# Questions at the interface: a nanobody on bacterial phosphoglycerate mutase

What is the target, and what is the binder? The target is phosphoglycerate mutase from bacteria, possibly a single domain of it. The binder is a nanobody, a single antibody domain that reaches its target mainly through three loops, CDR1, CDR2 and CDR3. Both chains are numbered sequentially from their first residue.

Target sequence: MLRSRTPFIPALASLALCGGQALAQDTASVAALVDALQSGGHILYVRHAMTETDYADQVAAKLGDCATQRVLSEAGWQQAKAIGAAISALEIPVGDVVSSEYCRAWQTADLAFGRYRQDAALNFAPAEDYTQSDLDMMSANVATVMTQIPQDGNLVIVGHDDPFEAATGIYPEPQGVAYVIAPRDDGFTVLGRIGPDDWPAS

Starting nanobody sequence: QVQLQESGGGLVQPGGSLRLSCAASGSSISDYYTGWYRQAPGKQRELVAAIRSGGRKLYADSVKGRFTISRDNAKNTVYLQMNSLKPEDTAVYYCTAMKLLFVPDYWGQGTQVTVSS

In silico complex, binder last:
């Protein structure tokens, strides 16, 4: 099995692709993940910040119309700003910032980084229950972004739980969690996660 | 370790219904995706349905609208209600538990479902 080690990551233990067996941490430490991000060349997938919890919009939401969509809570606004401030204070180089077309995602990007572009490839499928075709579509779409080699700094993606789960098999919890991803020629490797409250002080 | 035991398979006519059950033991399945795969003769195993605790349900395109997956965490049991059965649903049905979606860690022994006149 191939050990997963990229030239952009300081000395992380290899992923235990060595013999269907995997070595590497089940998750890298937060300190190791911050070191990797400080080096650039990685992808940071952020699940949008906290929303109000009394409204589901999986089918009812209309793109381009925030009034139809589940909104960030006040705590979510503060969380998005705090994530951005932590990333800035740690001097993590941020290249492109890409969000889904849903308001909670691009608003999280805007609050955290002050800039973003939208990409429909990051949208969730508008269904309450999914088929395999829905998951295959979301996985293929997200992969077009998660396999890009960042040209400068890190690529930041602000997205949703369902497309990430479709692509990785991992449910990203809680809202505001960030996953550190190493792009590869033929895919990507998930290195670990940083919870929304787990960013170290500078 | 999780052990999975299926029940409820059998012979049924087209248009009929069956309810499969999968009892888990050894450990709680609440932290797992749980679901059903099936394998027809000469074919590869395919995902039929999956559910995570409190999460969204997933169905194969060919069964959506006819099959319903559910989970009872108190009984550590997963169910598959199969309605409007068709001959192409004939297969061995396997219960699974997965830490990562689509990566089964545990399998049951399987239960045969046969849909025939």
């Amino acid at each position: 099995m191939l050990r997963s080690r990229t030239p952009f990551i300081p000395a992380l233990a290899s992923l235990a692709l060595c013999g269907g067996q995997a070595l590497a941490q089940d998750t890298a430490s937060v300190a190791a993940l911050v070191d990797a991000l400080q080096s650039g060349g990685h992808i940071l997938y952020v699940r949008h910040a906290m929303t109000e919890t009394d409204y589901a919009d999986q089918v009812a939401a209309k793109l381009g119309d925030c009034a139809t969509q589940r909104v960030l809570s006040e705590a979510g606004w503060q969380q998005a700003k705090a994530i951005g401030a932590a990333i800035s204070a740690l001097e993590i180089p941020v290249g492109d910032v890409v969000s889904s077309e849903y308001c909670r995602a691009w608003q999280t990007a805007d609050l955290a980084f002050g800039r973003y572009r939208q990409d429909a490839a990051l949208n969730f499928a508008p269904a309450e229950d999914y088929t395999q075709s829905d998951l295959d579509m979301m996985s293929a779409n997200v992969a077009t972004v998660m396999t890009q080699i960042p040209q400068d700094g890190n690529l930041v993606i602000v997205g949703h739980d369902d497309p990430f789960e479709a692509a990785t098999g991992i449910y990203p919890e809680p809202q505001g969690v960030a996953y550190v991803i190493a792009p590869r020629d033929d895919g990507f490797t998930v290195l670990g996660r940083i919870g929304p409250d787990d960013w170290p002080a500078s | 370790q999780v052990q999975l035991q299926e029940s409820g398979g059998g012979l049924v006519q087209p248009g009929g219904s069956l309810r499969l059950s999968c009892a888990a033991s050894g450990s709680s399945i609440s932290d797992y995706y749980t679901g059903w795969y099936r394998q027809a003769p000469g074919k590869q195993r395919e995902l039929v349905a999956a559910i995570r605790s409190g999460g969204r349900k997933l169905y194969a395109d060919s069964v959506k609208g006819r099959f319903t997956i559910s989970r009872d965490n108190a009984k550590n049991t997963v169910y598959l209600q199969m309605n409007s059965l068709k001959p192409e649903d004939t297969a061995v049905y396997y219960c699974t538990a997965m830490k990562l979606l689509f990566v089964p860690d545990y399998w049951g022994q399987g239960t045969q479902v046969t849909v025939s006149s």

How far can the answers be trusted? Structures and binding outcomes alike are computed: sensible guesses from a structure prediction model, with nothing measured at the bench.

How does the starting design sit? In its modelled pose, CDR2 does much of the work. The binder's Arg56 forms a salt bridge with the target's Asp162 and lies against Gln58, Glu128, Asp129 and Tyr130. Binder Lys57 and Tyr59 pair backbone to backbone with target Tyr130, and Tyr59 also with Gln132. Leu58 rests on Tyr130, Thr131 and Leu135, while Arg52 reaches Glu165 and Tyr171. Just beyond the loop, framework residues Asp61 and Lys64 hold the stretch from Asp129 to Ser133. From CDR1, Tyr33 meets Glu165. From CDR3, Leu101 pairs with Gly169 and Phe102 covers Gln132 and Leu135. This design is the first baseline.

## Around Glu165 and Gly169

Which direction does the affinity for the target move with tyrosine 33 to phenylalanine, arginine 52 to glycine and leucine 101 to aspartate, made together?

Prediction: Sharply downward, so the baseline stays. In the baseline, Tyr33 hydrogen-bonds to target Glu165, Arg52 forms a salt bridge with the same residue, and Leu101 pairs through its backbone with Gly169. The model finds no reliable placement for the variant, so its new contacts are unknown. A likely reason is charge: the trio removes a positive side chain near Glu165 and adds a negative one. The three mutations can't be judged separately.

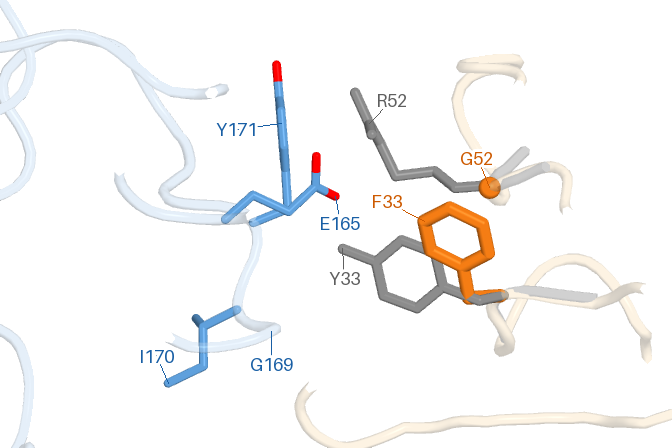
Tyrosine 33 to phenylalanine and arginine 52 to glycine, with the old side chain in gray, the new one in orange and target residues Glu165, Gly169, Ile170 and Tyr171 in blue; the variant is laid onto the earlier design's pose. Dashes in these pictures mark polar contacts in a single prediction; only those that persist from model to model count as bonds in the text.

Would one anticipate the variant with tyrosine 33 to leucine, leucine 100 to proline and phenylalanine 102 to tyrosine to bind the target less well than the baseline?

Prediction: Yes, much weaker binding is anticipated, and the baseline is kept. Tyr33 bonds to and lies against target Glu165, Leu100 only grazes Gly169 and Ile170, and Phe102 covers Gln132 and Leu135. No dependable pose emerges for the replacements. Leucine can't supply tyrosine's side-chain hydrogen bond, and proline restricts the backbone; either may contribute, but the step doesn't separate them.

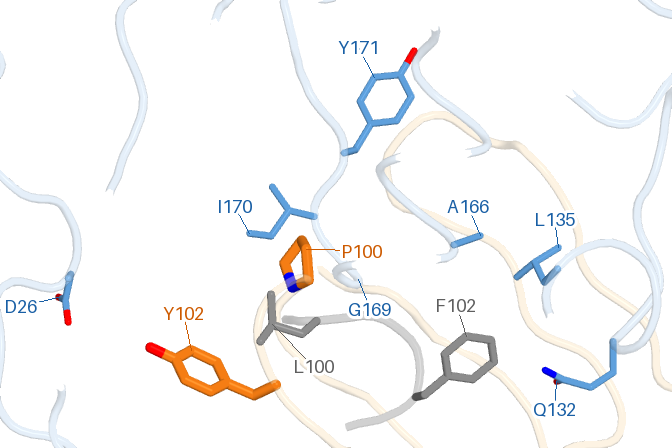
Leucine 100 to proline and phenylalanine 102 to tyrosine, laid onto the earlier design's pose, near target residues Gln132, Leu135, Gly169 and Ile170.

I wonder if you could help me understand the effect of leucine 100 to isoleucine, in CDR3, on how well the binder recognises the target.

Prediction: Recognition improves, and this variant becomes the new baseline. Leu100 has only a marginal contact with target Gly169 and Ile170, whereas Ile100 settles firmly against Gly169. Both side chains are apolar and equal in size, so the gain probably comes from shape: isoleucine, branched closer to the backbone, appears to suit this small glycine surface better.

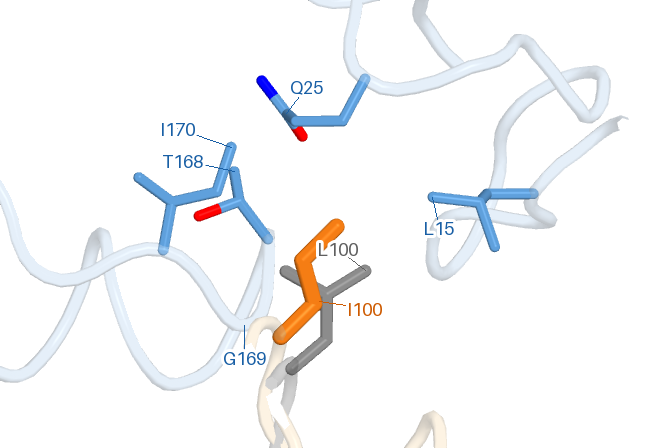
Leucine 100 to isoleucine, with target residues Thr168, Gly169 and Ile170 nearby.

## Along Tyr130, Tyr171 and Gly169

What does tyrosine 59 to leucine, at the end of CDR2, do to binding?

Prediction: It weakens binding severely, so the isoleucine 100 design remains the baseline. Tyr59 pairs through its backbone with target Tyr130 and Gln132. Leucine has a backbone that could in principle do the same, yet the model can't place this variant with confidence. The listed contacts therefore don't fully explain the loss. One inference is that the aromatic side chain helps hold the loop in a shape that allows the pairing.

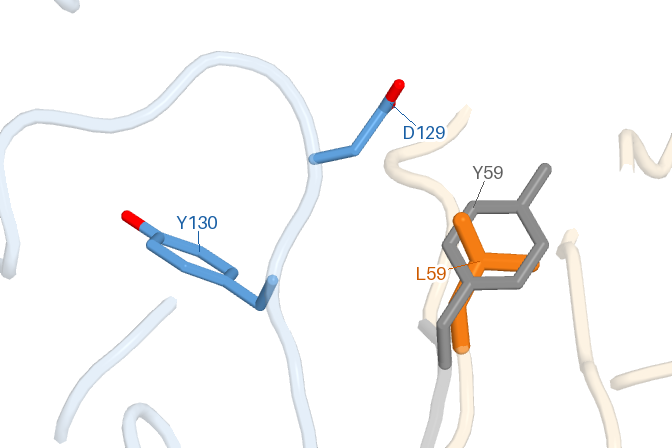
Tyrosine 59 to leucine, beside target residues Asp129 and Tyr130.

Is binding lost with arginine 52 to leucine, in CDR2?

Prediction: Yes, binding declines steeply, and the baseline doesn't change. In the current baseline Arg52 lies against target Tyr171; its earlier salt bridge with Glu165 is no longer listed. With leucine there, the pose becomes uncertain. Leucine is apolar and uncharged, so the likely cost is the positive charge in a neighbourhood that includes acidic Glu165.

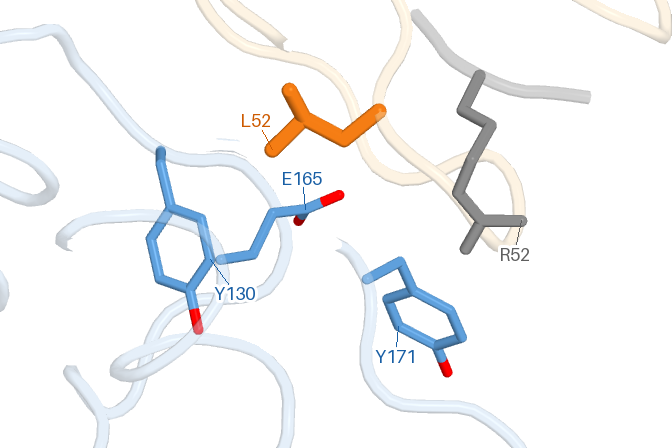
Arginine 52 to leucine, with target residues Tyr130, Glu165 and Tyr171.

How's binding affected by isoleucine 100 to tyrosine, in CDR3?

Prediction: Negatively, and by a wide margin; isoleucine stays in the baseline. Ile100 sits against target Gly169, and the model loses confidence in the complex once tyrosine replaces it. Tyrosine is much larger and carries a polar hydroxyl, so the simplest inference is that the space beside Gly169 doesn't readily accommodate the extra bulk.

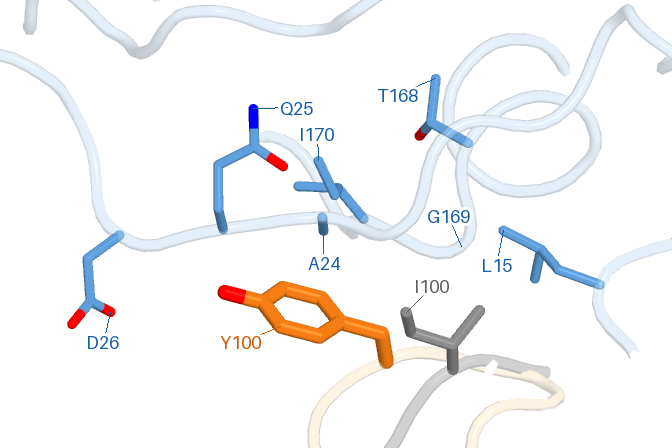
Isoleucine 100 to tyrosine, near target residues Gln25, Thr168, Gly169 and Ile170.

Which direction does the affinity for the target move with tyrosine 59 to glycine?

Prediction: Far downward, leaving the baseline as it is. The position again starts with backbone pairing to target Tyr130 and Gln132, and again the variant has no trustworthy pose. Glycine removes the side chain altogether and makes the backbone more flexible. That fits the idea that tyrosine steadies this edge of CDR2, although the contacts alone don't prove it.

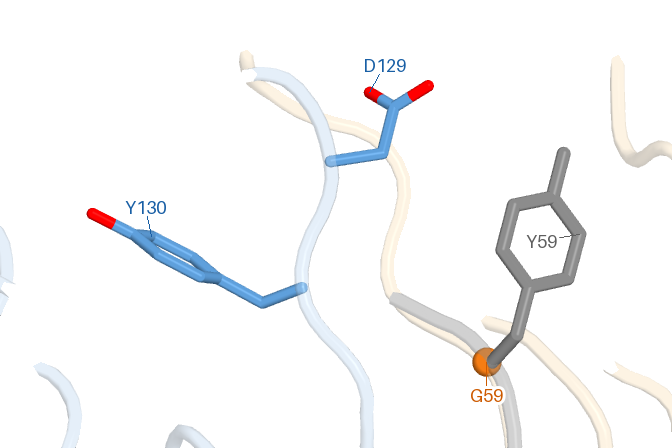
Tyrosine 59 to glycine, laid onto the earlier design's pose, beside target residues Asp129 and Tyr130.

Would one anticipate the leucine 58 to aspartate variant to bind the target less well than the baseline?

Prediction: Yes, far weaker binding is anticipated, and the baseline holds. Leu58, in CDR2, rests on target Tyr130, Thr131 and Leu135. Aspartate leaves the model without a settled arrangement. The probable reason is polarity: a charged side chain is a poor partner for the apolar surface of Leu135.

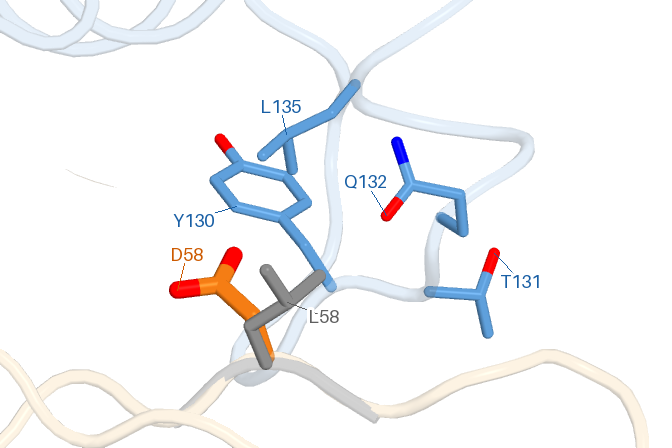
Leucine 58 to aspartate, laid onto the earlier design's pose, with target residues Tyr130, Thr131, Gln132 and Leu135.

## Between Leu135 and Gly169

I wonder if you could help me understand the effect of isoleucine 29 to leucine, tyrosine 33 to tryptophan and leucine 58 to isoleucine, made together, on how well the binder recognises the target.

Prediction: Recognition improves, and all three mutations enter the new baseline. Position 29, in CDR1, has no steady target contact before or after. Trp33 keeps both the hydrogen bond and the close contact with target Glu165. Ile58 keeps Leu135 but gives up Tyr130 and Thr131. Elsewhere, binder Leu101 gains contact with Glu165, the backbone of Lys57 loses a hydrogen bond to Asp129, and binder Asp31 comes near Glu173, a pairing of like charges. With gains and losses mixed, the contacts don't show which mutation helps.

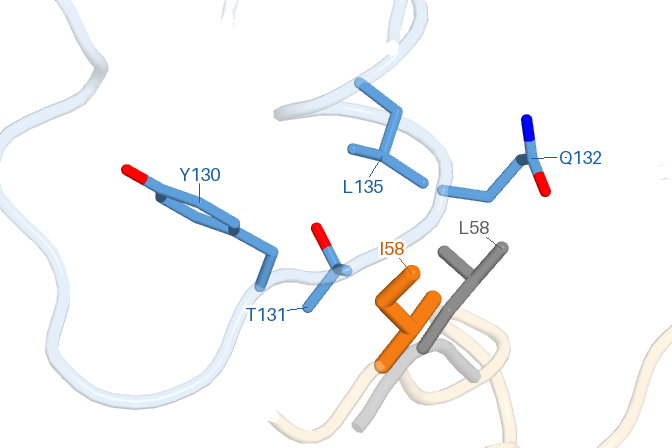
Leucine 58 to isoleucine, with target residues Tyr130, Thr131, Gln132 and Leu135.

What does the combination of arginine 52 to tyrosine, isoleucine 100 to asparagine and leucine 101 to asparagine do to binding?

Prediction: It weakens binding drastically, so the baseline stands. Arg52 lies against target Tyr171, Ile100 against Gly169, and Leu101 against Glu165 and Gly169, with a backbone pairing to the latter. None of the new side chains can be placed reliably. Two apolar CDR3 residues become polar, which may spoil their fit, but the arginine changes too, so no single mutation can be blamed.

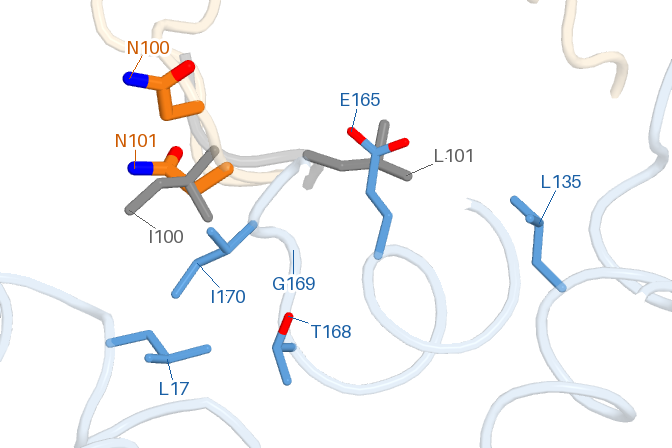
Isoleucine 100 to asparagine and leucine 101 to asparagine, laid onto the earlier design's pose, near target residues Leu135, Glu165, Gly169 and Ile170.

Is binding lost with leucine 101 to isoleucine, in CDR3?

Prediction: Yes, binding declines heavily, and leucine 101 is retained. Strikingly, the modelled contacts are the same: isoleucine still touches target Glu165 and Gly169 and still pairs with Gly169 through its backbone. The contacts therefore don't explain the drop. Since the two side chains differ only in branching, a subtle problem of shape is possible, but that is a guess.

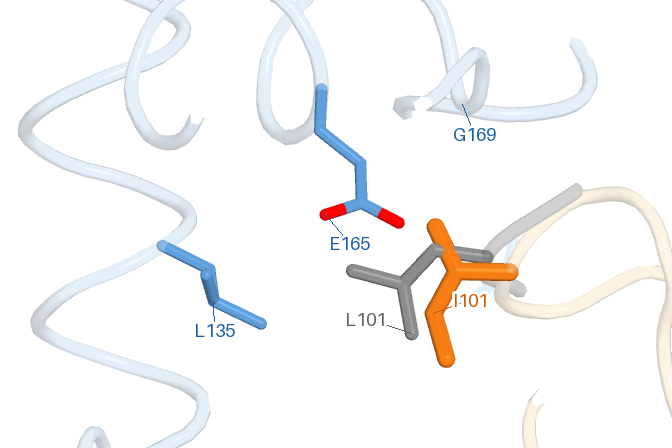
Leucine 101 to isoleucine, with target residues Leu135, Glu165 and Gly169.

How's binding affected by valine 103 to serine, in CDR3?

Prediction: Positively, and serine 103 joins the new baseline. Neither valine nor serine makes a steady contact with the target. The one recorded gain is at a distance, where binder Arg56 now rests on target Gln58. Serine is smaller and more polar than valine, so an indirect effect is conceivable, but the contacts give no clear cause.

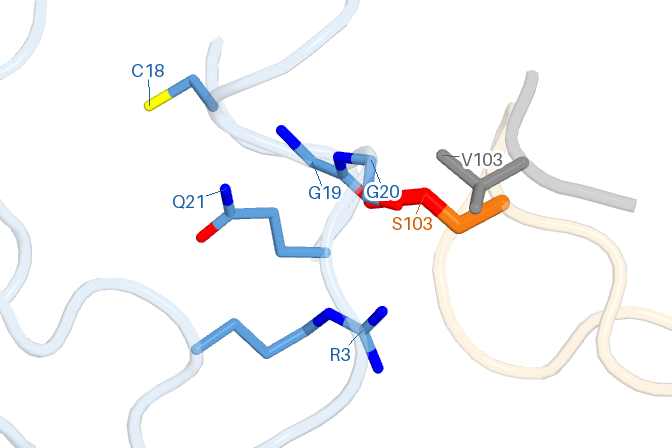
Valine 103 to serine, with target residues Arg3, Cys18, Gly19, Gly20 and Gln21.

Which direction does the affinity for the target move with arginine 52 to lysine, isoleucine 58 to asparagine and leucine 101 to glycine, made together?

Prediction: Steeply downward, and the baseline is unchanged. Arg52 touches target Tyr171, Ile58 touches Leu135, and Leu101 touches Glu165 and Gly169. The model offers no confident complex for the trio. Lysine preserves the positive charge, so loss of charge at position 52 can't be the reason here. The loss of two apolar side chains is a plausible cause, though the mutations remain entangled.

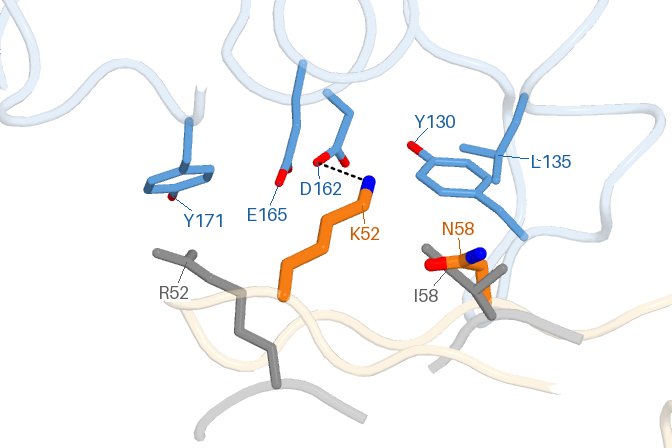
Arginine 52 to lysine and isoleucine 58 to asparagine, near target residues Tyr130, Leu135, Asp162, Glu165 and Tyr171.

## From Glu165 to Tyr171

Would one anticipate the tryptophan 33 to tyrosine variant, altered in CDR1, to bind the target less well than the baseline?

Prediction: No, comparable binding is anticipated, and the baseline keeps tryptophan. Either residue hydrogen-bonds to target Glu165 and lies against it, which probably explains the near tie: both are aromatic and both can form that bond. The pose does shift. The backbone of Lys57 regains a hydrogen bond to Asp129, while Arg56 loses its bond to the backbone of Ala127, Tyr59 its contact with Asp129, and Leu101 its contact with Glu165.

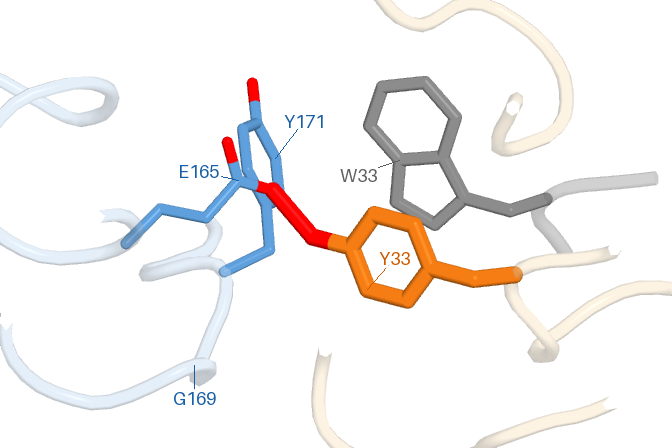
Tryptophan 33 to tyrosine, with target residues Glu165, Gly169 and Tyr171.

I wonder if you could help me understand the effect of aspartate 31 to leucine, lysine 99 to arginine and phenylalanine 102 to leucine, made together, on how well the binder recognises the target.

Prediction: Recognition suffers plainly, and the baseline remains. Leu31 removes the like charge near target Glu173 but hardly touches it. Arg99 is as marginal beside Gly169 as Lys99 was. Leu102 loses Leu135 and keeps only a faint contact with Gln132. The pose shifts: Leu101 gains Leu135, while Arg56 loses Gln58. The smaller, non-aromatic side chain at 102 may cover less surface, but the step can't isolate its effect.

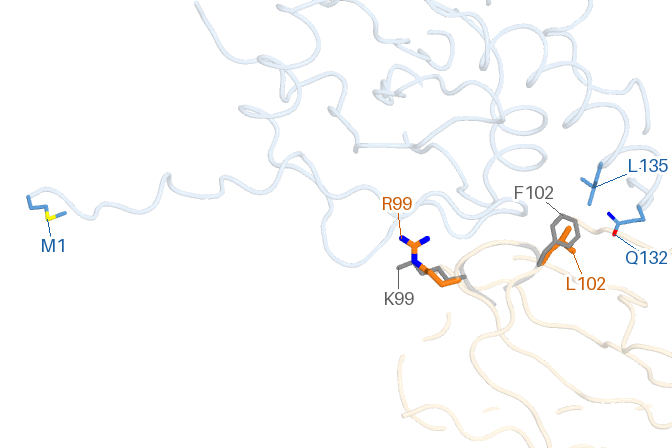
Lysine 99 to arginine and phenylalanine 102 to leucine, near target residues Met1, Gln132 and Leu135.

What does the combination of lysine 57 to arginine, tyrosine 59 to leucine and leucine 101 to valine do to binding?

Prediction: It weakens binding greatly, so the baseline is kept. Lys57 and Tyr59 both touch target Asp129 and pair through their backbones with Tyr130, Tyr59 also with Gln132. Leu101 meets Glu165 and Gly169. The variant has no clear pose. Arginine keeps lysine's charge, so charge loss is an unlikely cause; losing the aromatic ring at 59 is a reasonable suspect, but not an isolated one.

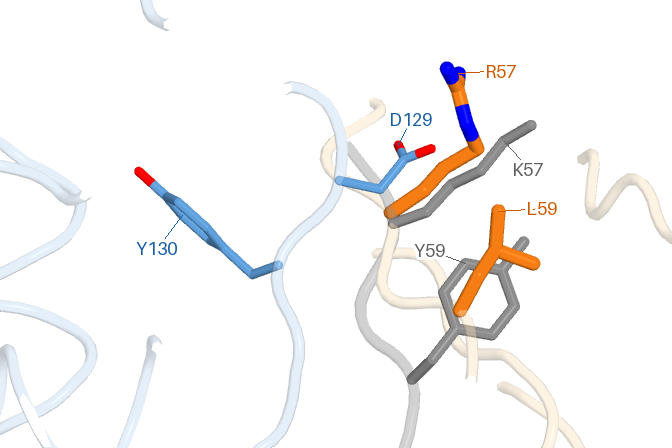
Lysine 57 to arginine and tyrosine 59 to leucine, with target residues Asp129 and Tyr130.

Is binding lost with arginine 52 to threonine?

Prediction: Yes, binding declines by a large amount, and arginine stays in the baseline. Arg52 rests on target Tyr171; threonine leaves the model unsure how the partners fit. Threonine is polar but short and uncharged, so it probably lacks both the reach and the positive charge that arginine brings.

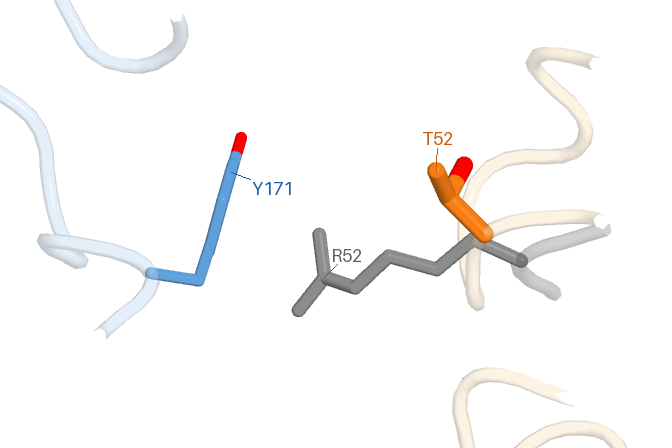
Arginine 52 to threonine, laid onto the earlier design's pose, beside target residue Tyr171.

How's binding affected by arginine 52 to tyrosine, on its own?

Prediction: Negatively, and strongly so; the baseline is not replaced. Tyr52 still lies against target Tyr171, so that contact alone is evidently not enough. The pose shifts, and binder Arg56 moves to a salt bridge with Glu165 and contact with Tyr171, giving up Gln58 and its side-chain bonds to the backbones of Ala127 and Glu128. A fair inference is that, without a positive charge at 52, Arg56 is drawn towards Glu165 and away from its better position.

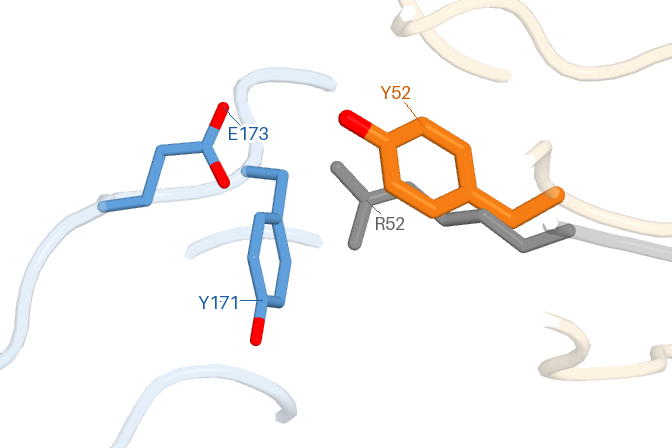
Arginine 52 to tyrosine, with target residues Tyr171 and Glu173.

## The overall best design

Which design comes out ahead? It is the one with the serine 103 mutation, which also carries leucine 29, tryptophan 33, isoleucine 58 and isoleucine 100. It is predicted to bind far better than the starting design, and its modelled interface is confident.

Final nanobody sequence: QVQLQESGGGLVQPGGSLRLSCAASGSSLSDYWTGWYRQAPGKQRELVAAIRSGGRKIYADSVKGRFTISRDNAKNTVYLQMNSLKPEDTAVYYCTAMKILFSPDYWGQGTQVTVSS

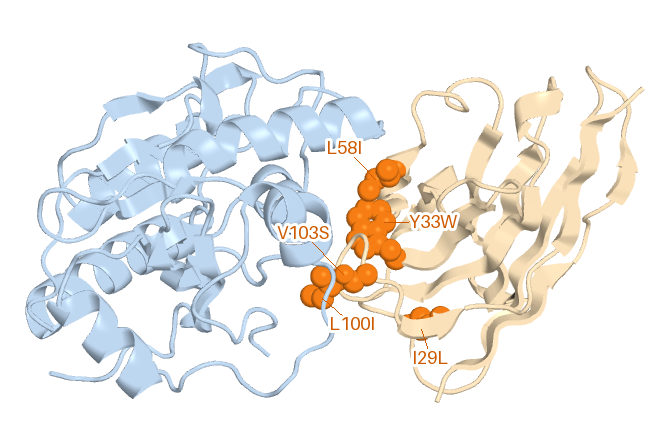
The whole final complex, with the target in pale blue, the binder in pale orange and the side chains that differ from the start as orange spheres.

## What this target wants from a binder

Which positions carry the interface, and what should each hold? The predictions favor arginine at 52, near target Tyr171 and Glu165: leucine, threonine and tyrosine each fail alone, and glycine and lysine fail in combinations. They favor tyrosine at 59, where both leucine and glycine fail alone. Arg56 is never mutated, but its salt bridge with Asp162 and its bonds to the loop at Ala127 and Glu128 make it worth keeping.

Against Leu135, position 58 favors an apolar side chain. Aspartate fails alone, asparagine fails in company, and isoleucine appears in a successful trio without being proven better than leucine. Phenylalanine 102 also looks worth keeping, though its replacements were tested only alongside other mutations.

Beside Gly169, position 100 favors compact, branched isoleucine over leucine and over bulky tyrosine. Position 101 favors leucine; even isoleucine fails there, for reasons the contacts don't reveal. Facing Glu165, position 33 accepts tryptophan or tyrosine about equally, which suggests an aromatic side chain able to hydrogen-bond.

What should be avoided? The predictions weigh against negative charge at the apolar contact with Leu135, against bulk beside Gly169, and against giving up arginine at 52. They also caution that keeping the same contacts doesn't guarantee equal predicted binding, and that a residue away from the target, such as serine 103, can still matter.